Editing an antibody Fv against a DUF2949 protein

The target is a DUF2949 domain-containing protein from Cyanophyceae.

Target sequence: MPSQRQKQLIEFLQTELAVSSEAIAMGLRKAGQTTNLLPMALWQYGLVSTEQLSQIFDWLEEFGPAAP

Starting Fv, numbered sequentially along each chain: VH: QVQLVESGGGVVQPGRSLRLSCAASGFTFSSYIMHWVRQAPGKGLEWVAVISKKGSVQYYADSVKGRFTISRDNSKNTLYLQMNSLRAEDTAVYYCARAETRRRGSSQGFDIWGQGTMVTVSS VL: DIQMTQSPSTLSASVGDRVTITCRASQSIYKGLAWYQQKPGKAPKLLIYKASNLQSGVPLRFSGSGSGTEFTLTISSLQPDDFATYYCQQYLSMLTFGQGTKVEIK

In silico complex, binder last:
Amino acid sequence: MPSQRQKQLIEFLQTELAVSSEAIAMGLRKAGQTTNLLPMALWQYGLVSTEQLSQIFDWLEEFGPAAP
Amino acid sequence: QVQLVESGGGVVQPGRSLRLSCAASGFTFSSYIMHWVRQAPGKGLEWVAVISKKGSVQYYADSVKGRFTISRDNSKNTLYLQMNSLRAEDTAVYYCARAETRRRGSSQGFDIWGQGTMVTVSS
Amino acid sequence: DIQMTQSPSTLSASVGDRVTITCRASQSIYKGLAWYQQKPGKAPKLLIYKASNLQSGVPLRFSGSGSGTEFTLTISSLQPDDFATYYCQQYLSMLTFGQGTKVEIK
Repeated sequence: MPSQRQKQLIEFLQTELAVSSEAIAMGLRKAGQTTNLLPMALWQYGLVSTEQLSQIFDWLEEFGPAAP
Repeated sequence: QVQLVESGGGVVQPGRSLRLSCAASGFTFSSYIMHWVRQAPGKGLEWVAVISKKGSVQYYADSVKGRFTISRDNSKNTLYLQMNSLRAEDTAVYYCARAETRRRGSSQGFDIWGQGTMVTVSS
Repeated sequence: DIQMTQSPSTLSASVGDRVTITCRASQSIYKGLAWYQQKPGKAPKLLIYKASNLQSGVPLRFSGSGSGTEFTLTISSLQPDDFATYYCQQYLSMLTFGQGTKVEIK
């Protein structure tokens, strides 16, 4: 089951980056339930670009878990 | 003026560790995602790792995953690579590289490279 | 992963020759491709980004073309400073490099 944070990341991917549901489903199959692995899986399989990955990084750092 | 300088390379036995540093100057280091790229002697270039602007997100090539850790200290304008459980196949020149990520819709590849630091892993 | 294949692996040429190096991607990378020059003992130097854009400070004899899966780097009139190894790199996904093309003196 995806975590609340993974659900929020998926929403960002779909609404802000226009990543298709099919691409997200493939990324999730490769990444499993680890939140930080979804962007890597999407990037590794060409489902998001390096430019989109930079935007995902910005999202993760702004709305991700609070840093210590 | 814009410069990256790697250090910390050397000759080590397999299974040992090394920590590489990359000192940045002449640009706003904290505004860029950073990468490590390596090149085995006589071979081509291999991407190793990437780190986000604030350092909280890192991704690795499969060949180093679980053994290498990329990190950064933005207050010191320094990028790091901690290399544990080194293997002979990790023998390479290690470069730090800056990727242009500041302009929406634009990517310029690696526009700034350091001169590299040599890591030799041999019995 | 998107694999990048360069041809030729080695190219012998004379000063003044027109040199063309080809890079082929295993799937479409649109224009997400860079070309680098590397001399022995030195770091790679960016020549071309977005397939055809010349990096600042790079001589005009260098040009890039292509999109999708096939790309070329052209040196219109080879100079002594141009004997080096050239790499293509895709940056659409997972930052992969071609295996390199060595340009040697004939």

All structures and outcomes here come from computed predictions, not from measurements.

The first mutant carries VL Y91N in CDR-L3, where the tyrosine hydrogen-bonds through its backbone to target Thr50. It scores above the starting design and becomes the parent. Asparagine keeps that bond, while the backbones of VL Ser93 and Met94 gain bonds to target Trp43, and the former also to Thr50. The smaller side chain probably lets the loop settle better against the target.

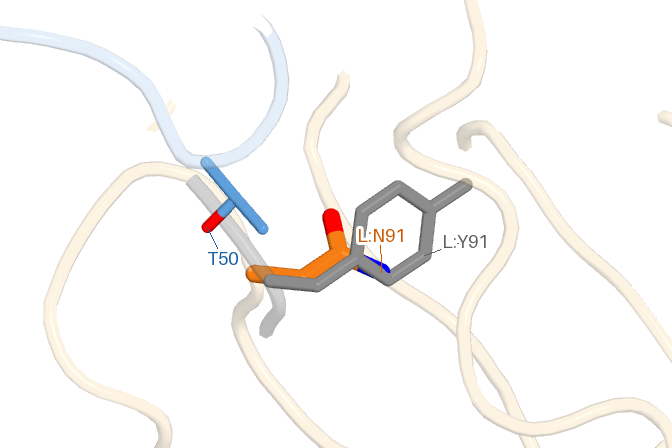
VL Y91N beside target Thr50, with the old side chain gray, the new one orange and the target blue. Here and below, any dashes link polar atoms that lie close in one sampled model; the description keeps to bonds found in a majority of the models.

The next mutant combines VH Y59W, VH S106D and VL S93N. VH Tyr59, in CDR-H2, bonds to the backbone of target Asn36 and lies against Pro39, Met40, Leu53 and Phe57. VH Ser106 grazes target Glu51, and VL Ser93 bonds to target Trp43 and Thr50. The combination comes out behind in the prediction. Although the aspartate and asparagine both form hydrogen bonds, tryptophan loses the Asn36 bond and shifts to target Leu37, Met40 and Trp43. It may fit the tyrosine's site poorly, but its effect is not isolated.

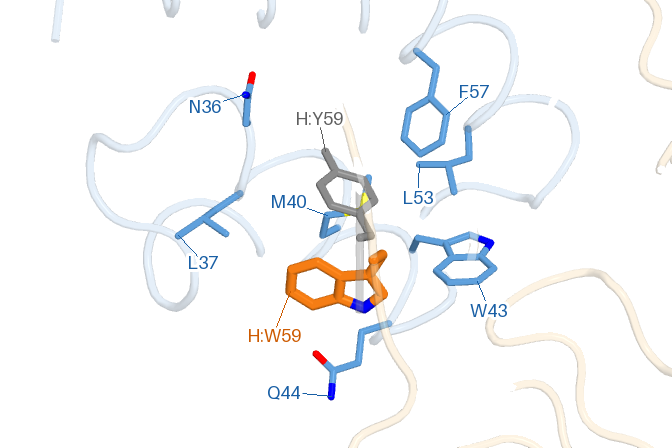
VH Y59W among target Asn36, Leu37, Met40, Trp43 and Phe57.

VH K54T, Y59F and G105S come together with VL S93R. Besides the tyrosine and serine contacts just described, these positions supply backbone bonds from VH Lys54 to target Glu61 and from VH Gly105 to target Glu51. The mutant scores far below the parent. No reliable complex is predicted, so contacts cannot explain the drop.

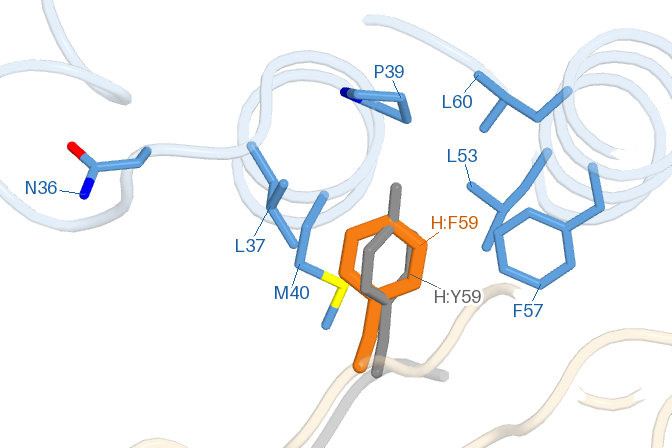
VH Y59F near target Asn36, Pro39, Met40 and Phe57.

Another mutant carries VH I33L, G55L, T101S and S106K. The original residues respectively touch target Phe57, bond to Glu61, and skim Ser54 and Glu51. It comes out far behind in the prediction, with its placement uncertain. Replacing glycine could strain the CDR-H2 turn, though any of the edits might be responsible.

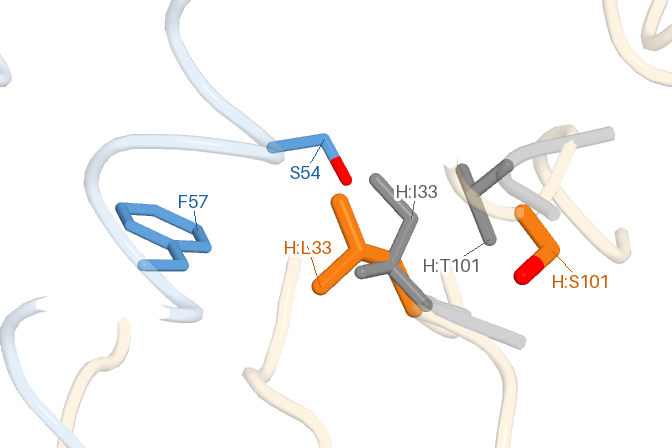
VH I33L and T101S with target Ser54 and Phe57.

VH V57Y enlarges a CDR-H2 valine that rests on target Phe57 and Leu60. The mutant scores level with the parent, which is retained. Tyrosine keeps both contacts and reaches target Glu61 and the Pro65 backbone, but VH Ser56 loses its side-chain bond to Glu61. Gains and losses may cancel.

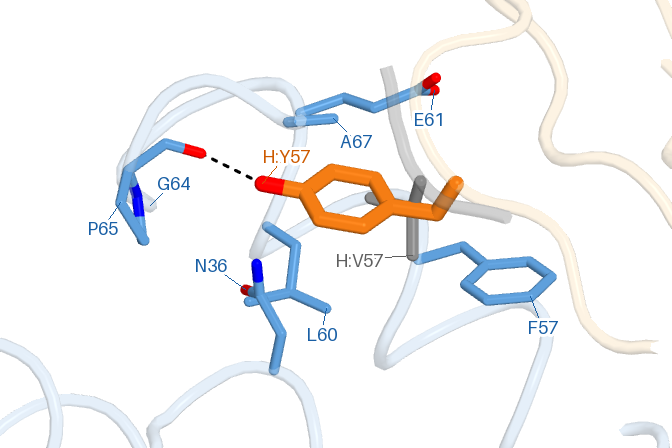
VH V57Y beside target Phe57, Leu60, Glu61 and Pro65.

VH K53Y, VH S106K and VL L92H alter, in that order, a salt bridge to target Asp58, a glancing contact with Glu51 and a backbone bond to Thr50. This mutant comes out ahead in the prediction and becomes the parent. VH Tyr53 lies against target Phe57 and Asp58, and its backbone bonds to Glu61. VL His92 bonds to the backbone of target Gly46, while VH Lys106 finds no lasting partner. The new contacts plausibly outweigh the lost salt bridge, but no single edit can be credited.

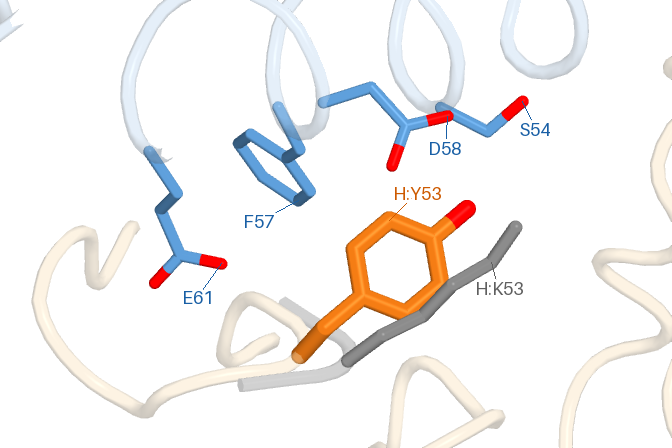
VH K53Y with target Phe57, Asp58 and Glu61.

Next, VH Y59I and S107G accompany VL K50R and L95I. The tyrosine links target Asn36 with the hydrophobic patch, the serine touches target Glu51, the lysine only brushes it, and the leucine meets target Trp43. The result scores far below the parent. VH Ile59 keeps hydrophobic contacts but lacks the Asn36 bond, and VH Gly107 leaves Glu51. Both new VL residues keep their partners, so the VH losses are the more visible suspects.

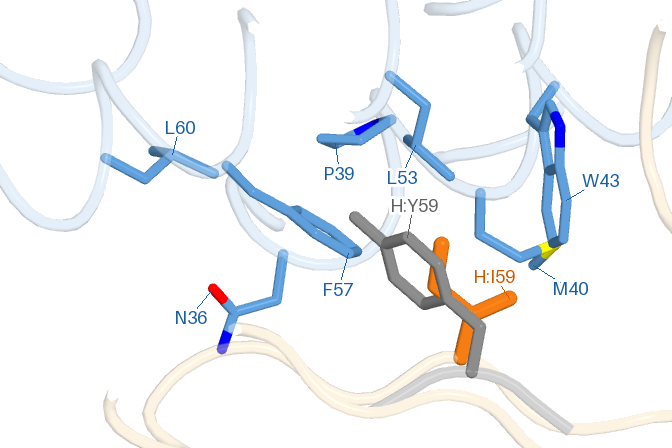
VH Y59I among target Asn36, Met40, Trp43, Leu53 and Phe57.

VH S56N replaces a CDR-H2 serine that bonds to target Glu61 through both backbone and hydroxyl. In the prediction it comes out behind. Asparagine touches Glu61 without either bond, and VH Tyr53 loses contact with target Phe57 and Asp58. In this parent, the longer side chain seems to unsettle the loop around the carboxylate.

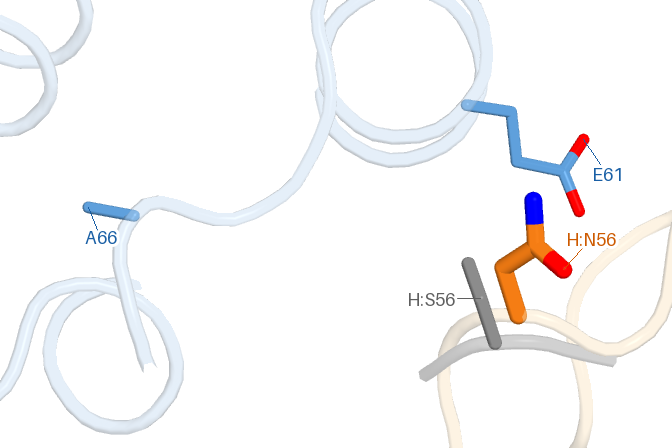
VH S56N near target Glu61 and Ala66.

In the same loop, VH K54N changes a lysine that flanks target Glu61 and offers it a backbone bond. The score is about unchanged, and the parent stays. Asparagine preserves both interactions and reaches target Ala67, while VH Gly55 and Ser56 lose their bonds to Glu61. A positive charge here appears dispensable.

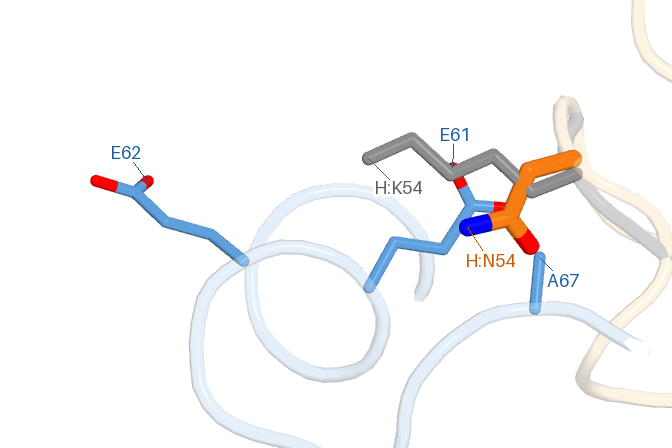
VH K54N with target Glu61, Glu62 and Ala67.

VH K54Y, V57L and Y59V together alter the CDR-H2 residues facing target Glu61, Leu60, Phe57 and Asn36. Their mutant scores far below the parent and yields no trustworthy binding geometry. Valine has neither the reach nor the hydroxyl of VH Tyr59, which is one possible cause.

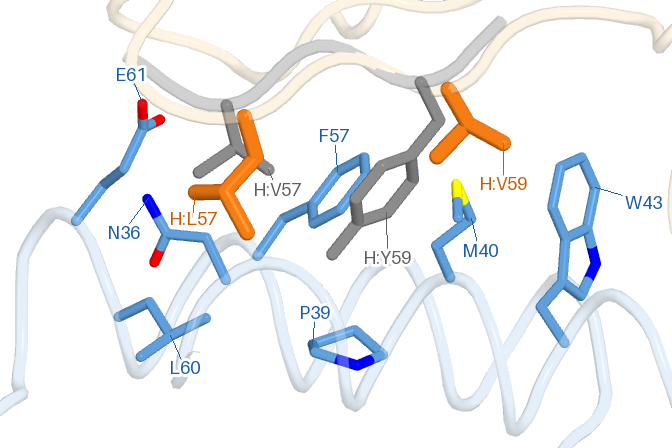
VH Y59V and V57L near target Asn36, Met40, Phe57 and Leu60.

VH Y53R and S56N are joined by VL N91S and H92Q. The old VH pair contacts target Phe57, Asp58 and Glu61, and the VL pair bonds to target Thr50 and Gly46. Scoring above the parent, this mutant takes its place. VH Arg53 restores the salt bridge to Asp58, and VH Asn56 keeps a backbone bond to Glu61. VL Ser91 and Gln92 preserve their predecessors' bonds, with glutamine also touching target Ser49. Since VH S56N is unfavorable alone, its new neighbors may either accommodate it or outweigh its cost.

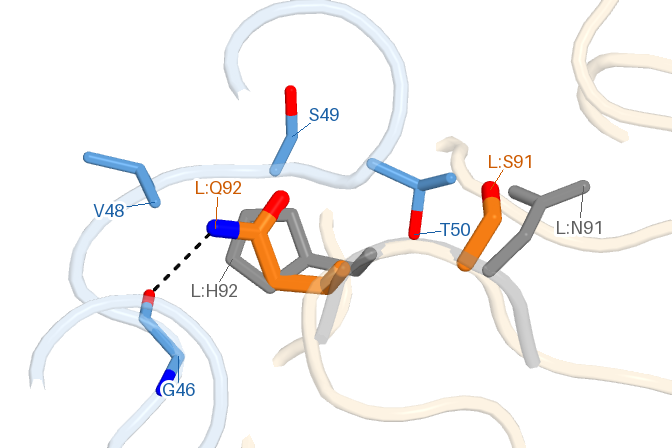
VL H92Q and N91S beside target Gly46, Ser49 and Thr50.

A further mutant combines VH Y59R, R104N and Q108H with VL S93L. The tyrosine covers the hydrophobic patch, the arginine touches target Gln55, the glutamine has no stable partner, and the serine backbone bonds to target Trp43 and Thr50. The prediction puts it far behind, without a dependable structure. Placing a charge in the hydrophobic patch could be costly, though that remains an inference.

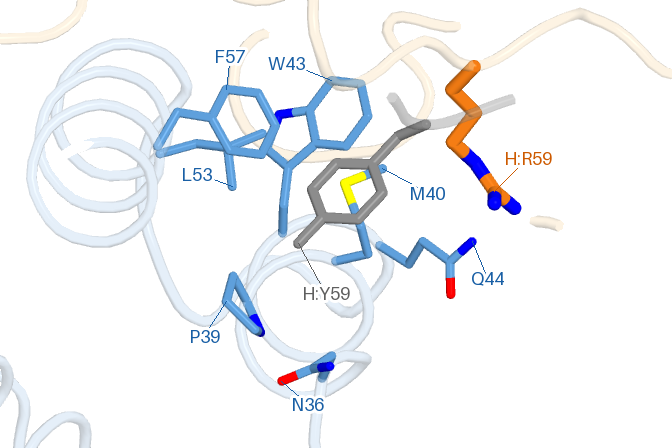
VH Y59R among target Asn36, Met40, Trp43 and Phe57.

VL S93G removes the side chain from that serine, whose backbone engages target Trp43 and Thr50. The mutant comes out about even in the prediction and is not carried forward. Glycine makes the same bonds, suggesting that the main chain does the work here.

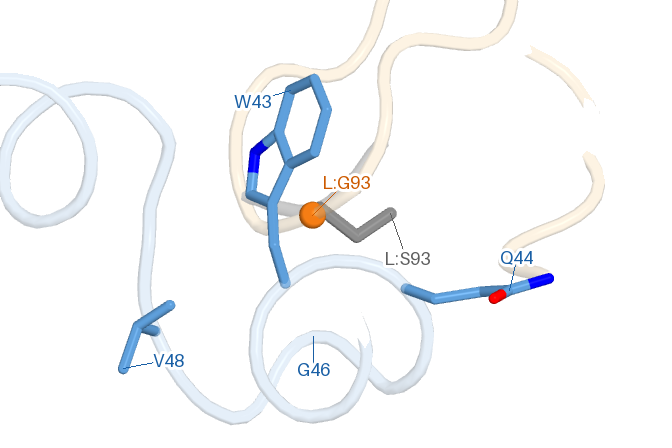
VL S93G near target Trp43, Gln44 and Gly46.

VH G55F, VH G105S and VL S93L enlarge residues whose backbones bond to target Glu61, to Glu51, and to Trp43 and Thr50, respectively. This mutant scores far below the parent. Its docking is unresolved, but the added bulk may obstruct close backbone approaches.

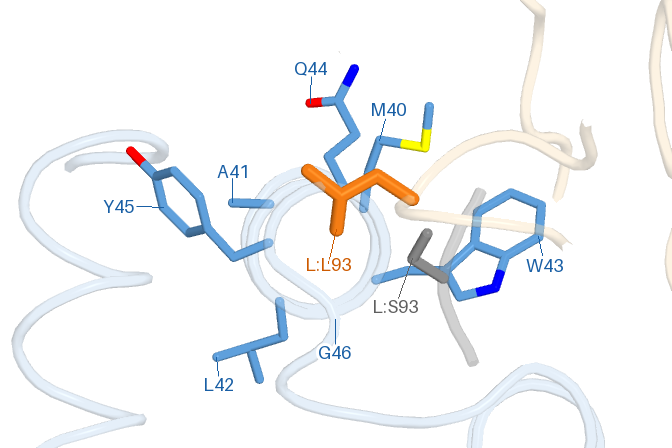
VL S93L, overlaid on the parent's pose, with target Trp43, Gln44 and Gly46.

VH I33T and V57P are tried with VL S91L. The isoleucine touches target Ser54 and Phe57, the valine touches Phe57 and Leu60, and the serine bonds to Thr50. The mutant comes out behind in the prediction. VL Leu91 and VH Pro57 retain the old contacts, but VH Thr33 loses Ser54 and VH Asn56 lets go of target Glu61. Proline may distort CDR-H2, although its effect is not separated from the others.

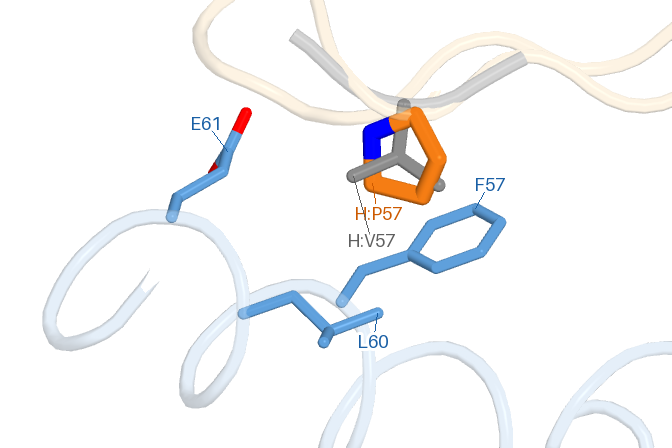
VH V57P beside target Phe57, Leu60 and Glu61.

The best design overall carries VH K53R, S56N and S106K with VL Y91S and L92Q. It scores far above the start, and its interface is predicted with confidence.

Final Fv: VH: QVQLVESGGGVVQPGRSLRLSCAASGFTFSSYIMHWVRQAPGKGLEWVAVISRKGNVQYYADSVKGRFTISRDNSKNTLYLQMNSLRAEDTAVYYCARAETRRRGKSQGFDIWGQGTMVTVSS VL: DIQMTQSPSTLSASVGDRVTITCRASQSIYKGLAWYQQKPGKAPKLLIYKASNLQSGVPLRFSGSGSGTEFTLTISSLQPDDFATYYCQQSQSMLTFGQGTKVEIK

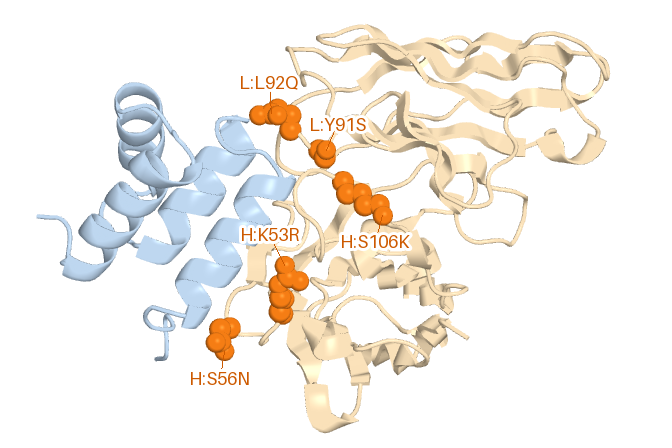
The final complex, with the target pale blue, the binder pale orange and side chains that differ from the start as orange spheres.

The predictions favor a binder that covers the target's hydrophobic Met40, Trp43 and Phe57 with nonpolar and aromatic side chains: VH Ile33, Trp47, Val50, Val57 and Tyr59, and VL Met94 and Leu95. VH Tyr59 also bonds to target Asn36, and every mutant replacing it scores lower, though always alongside other edits.

Around this patch, they favor polar contacts. VH residues 52 to 56 cradle target Glu61, largely through the backbone, while VH position 53 meets target Asp58 with arginine or, in an earlier parent, tyrosine. CDR-L3 does best with a small polar residue at VL 91, by target Thr50, and a hydrogen-bond donor at VL 92, by target Gly46. On the evidence of combined edits, the changes to avoid are replacing VH Tyr59 and enlarging VH Gly55, VH Gly105 or VL Ser93.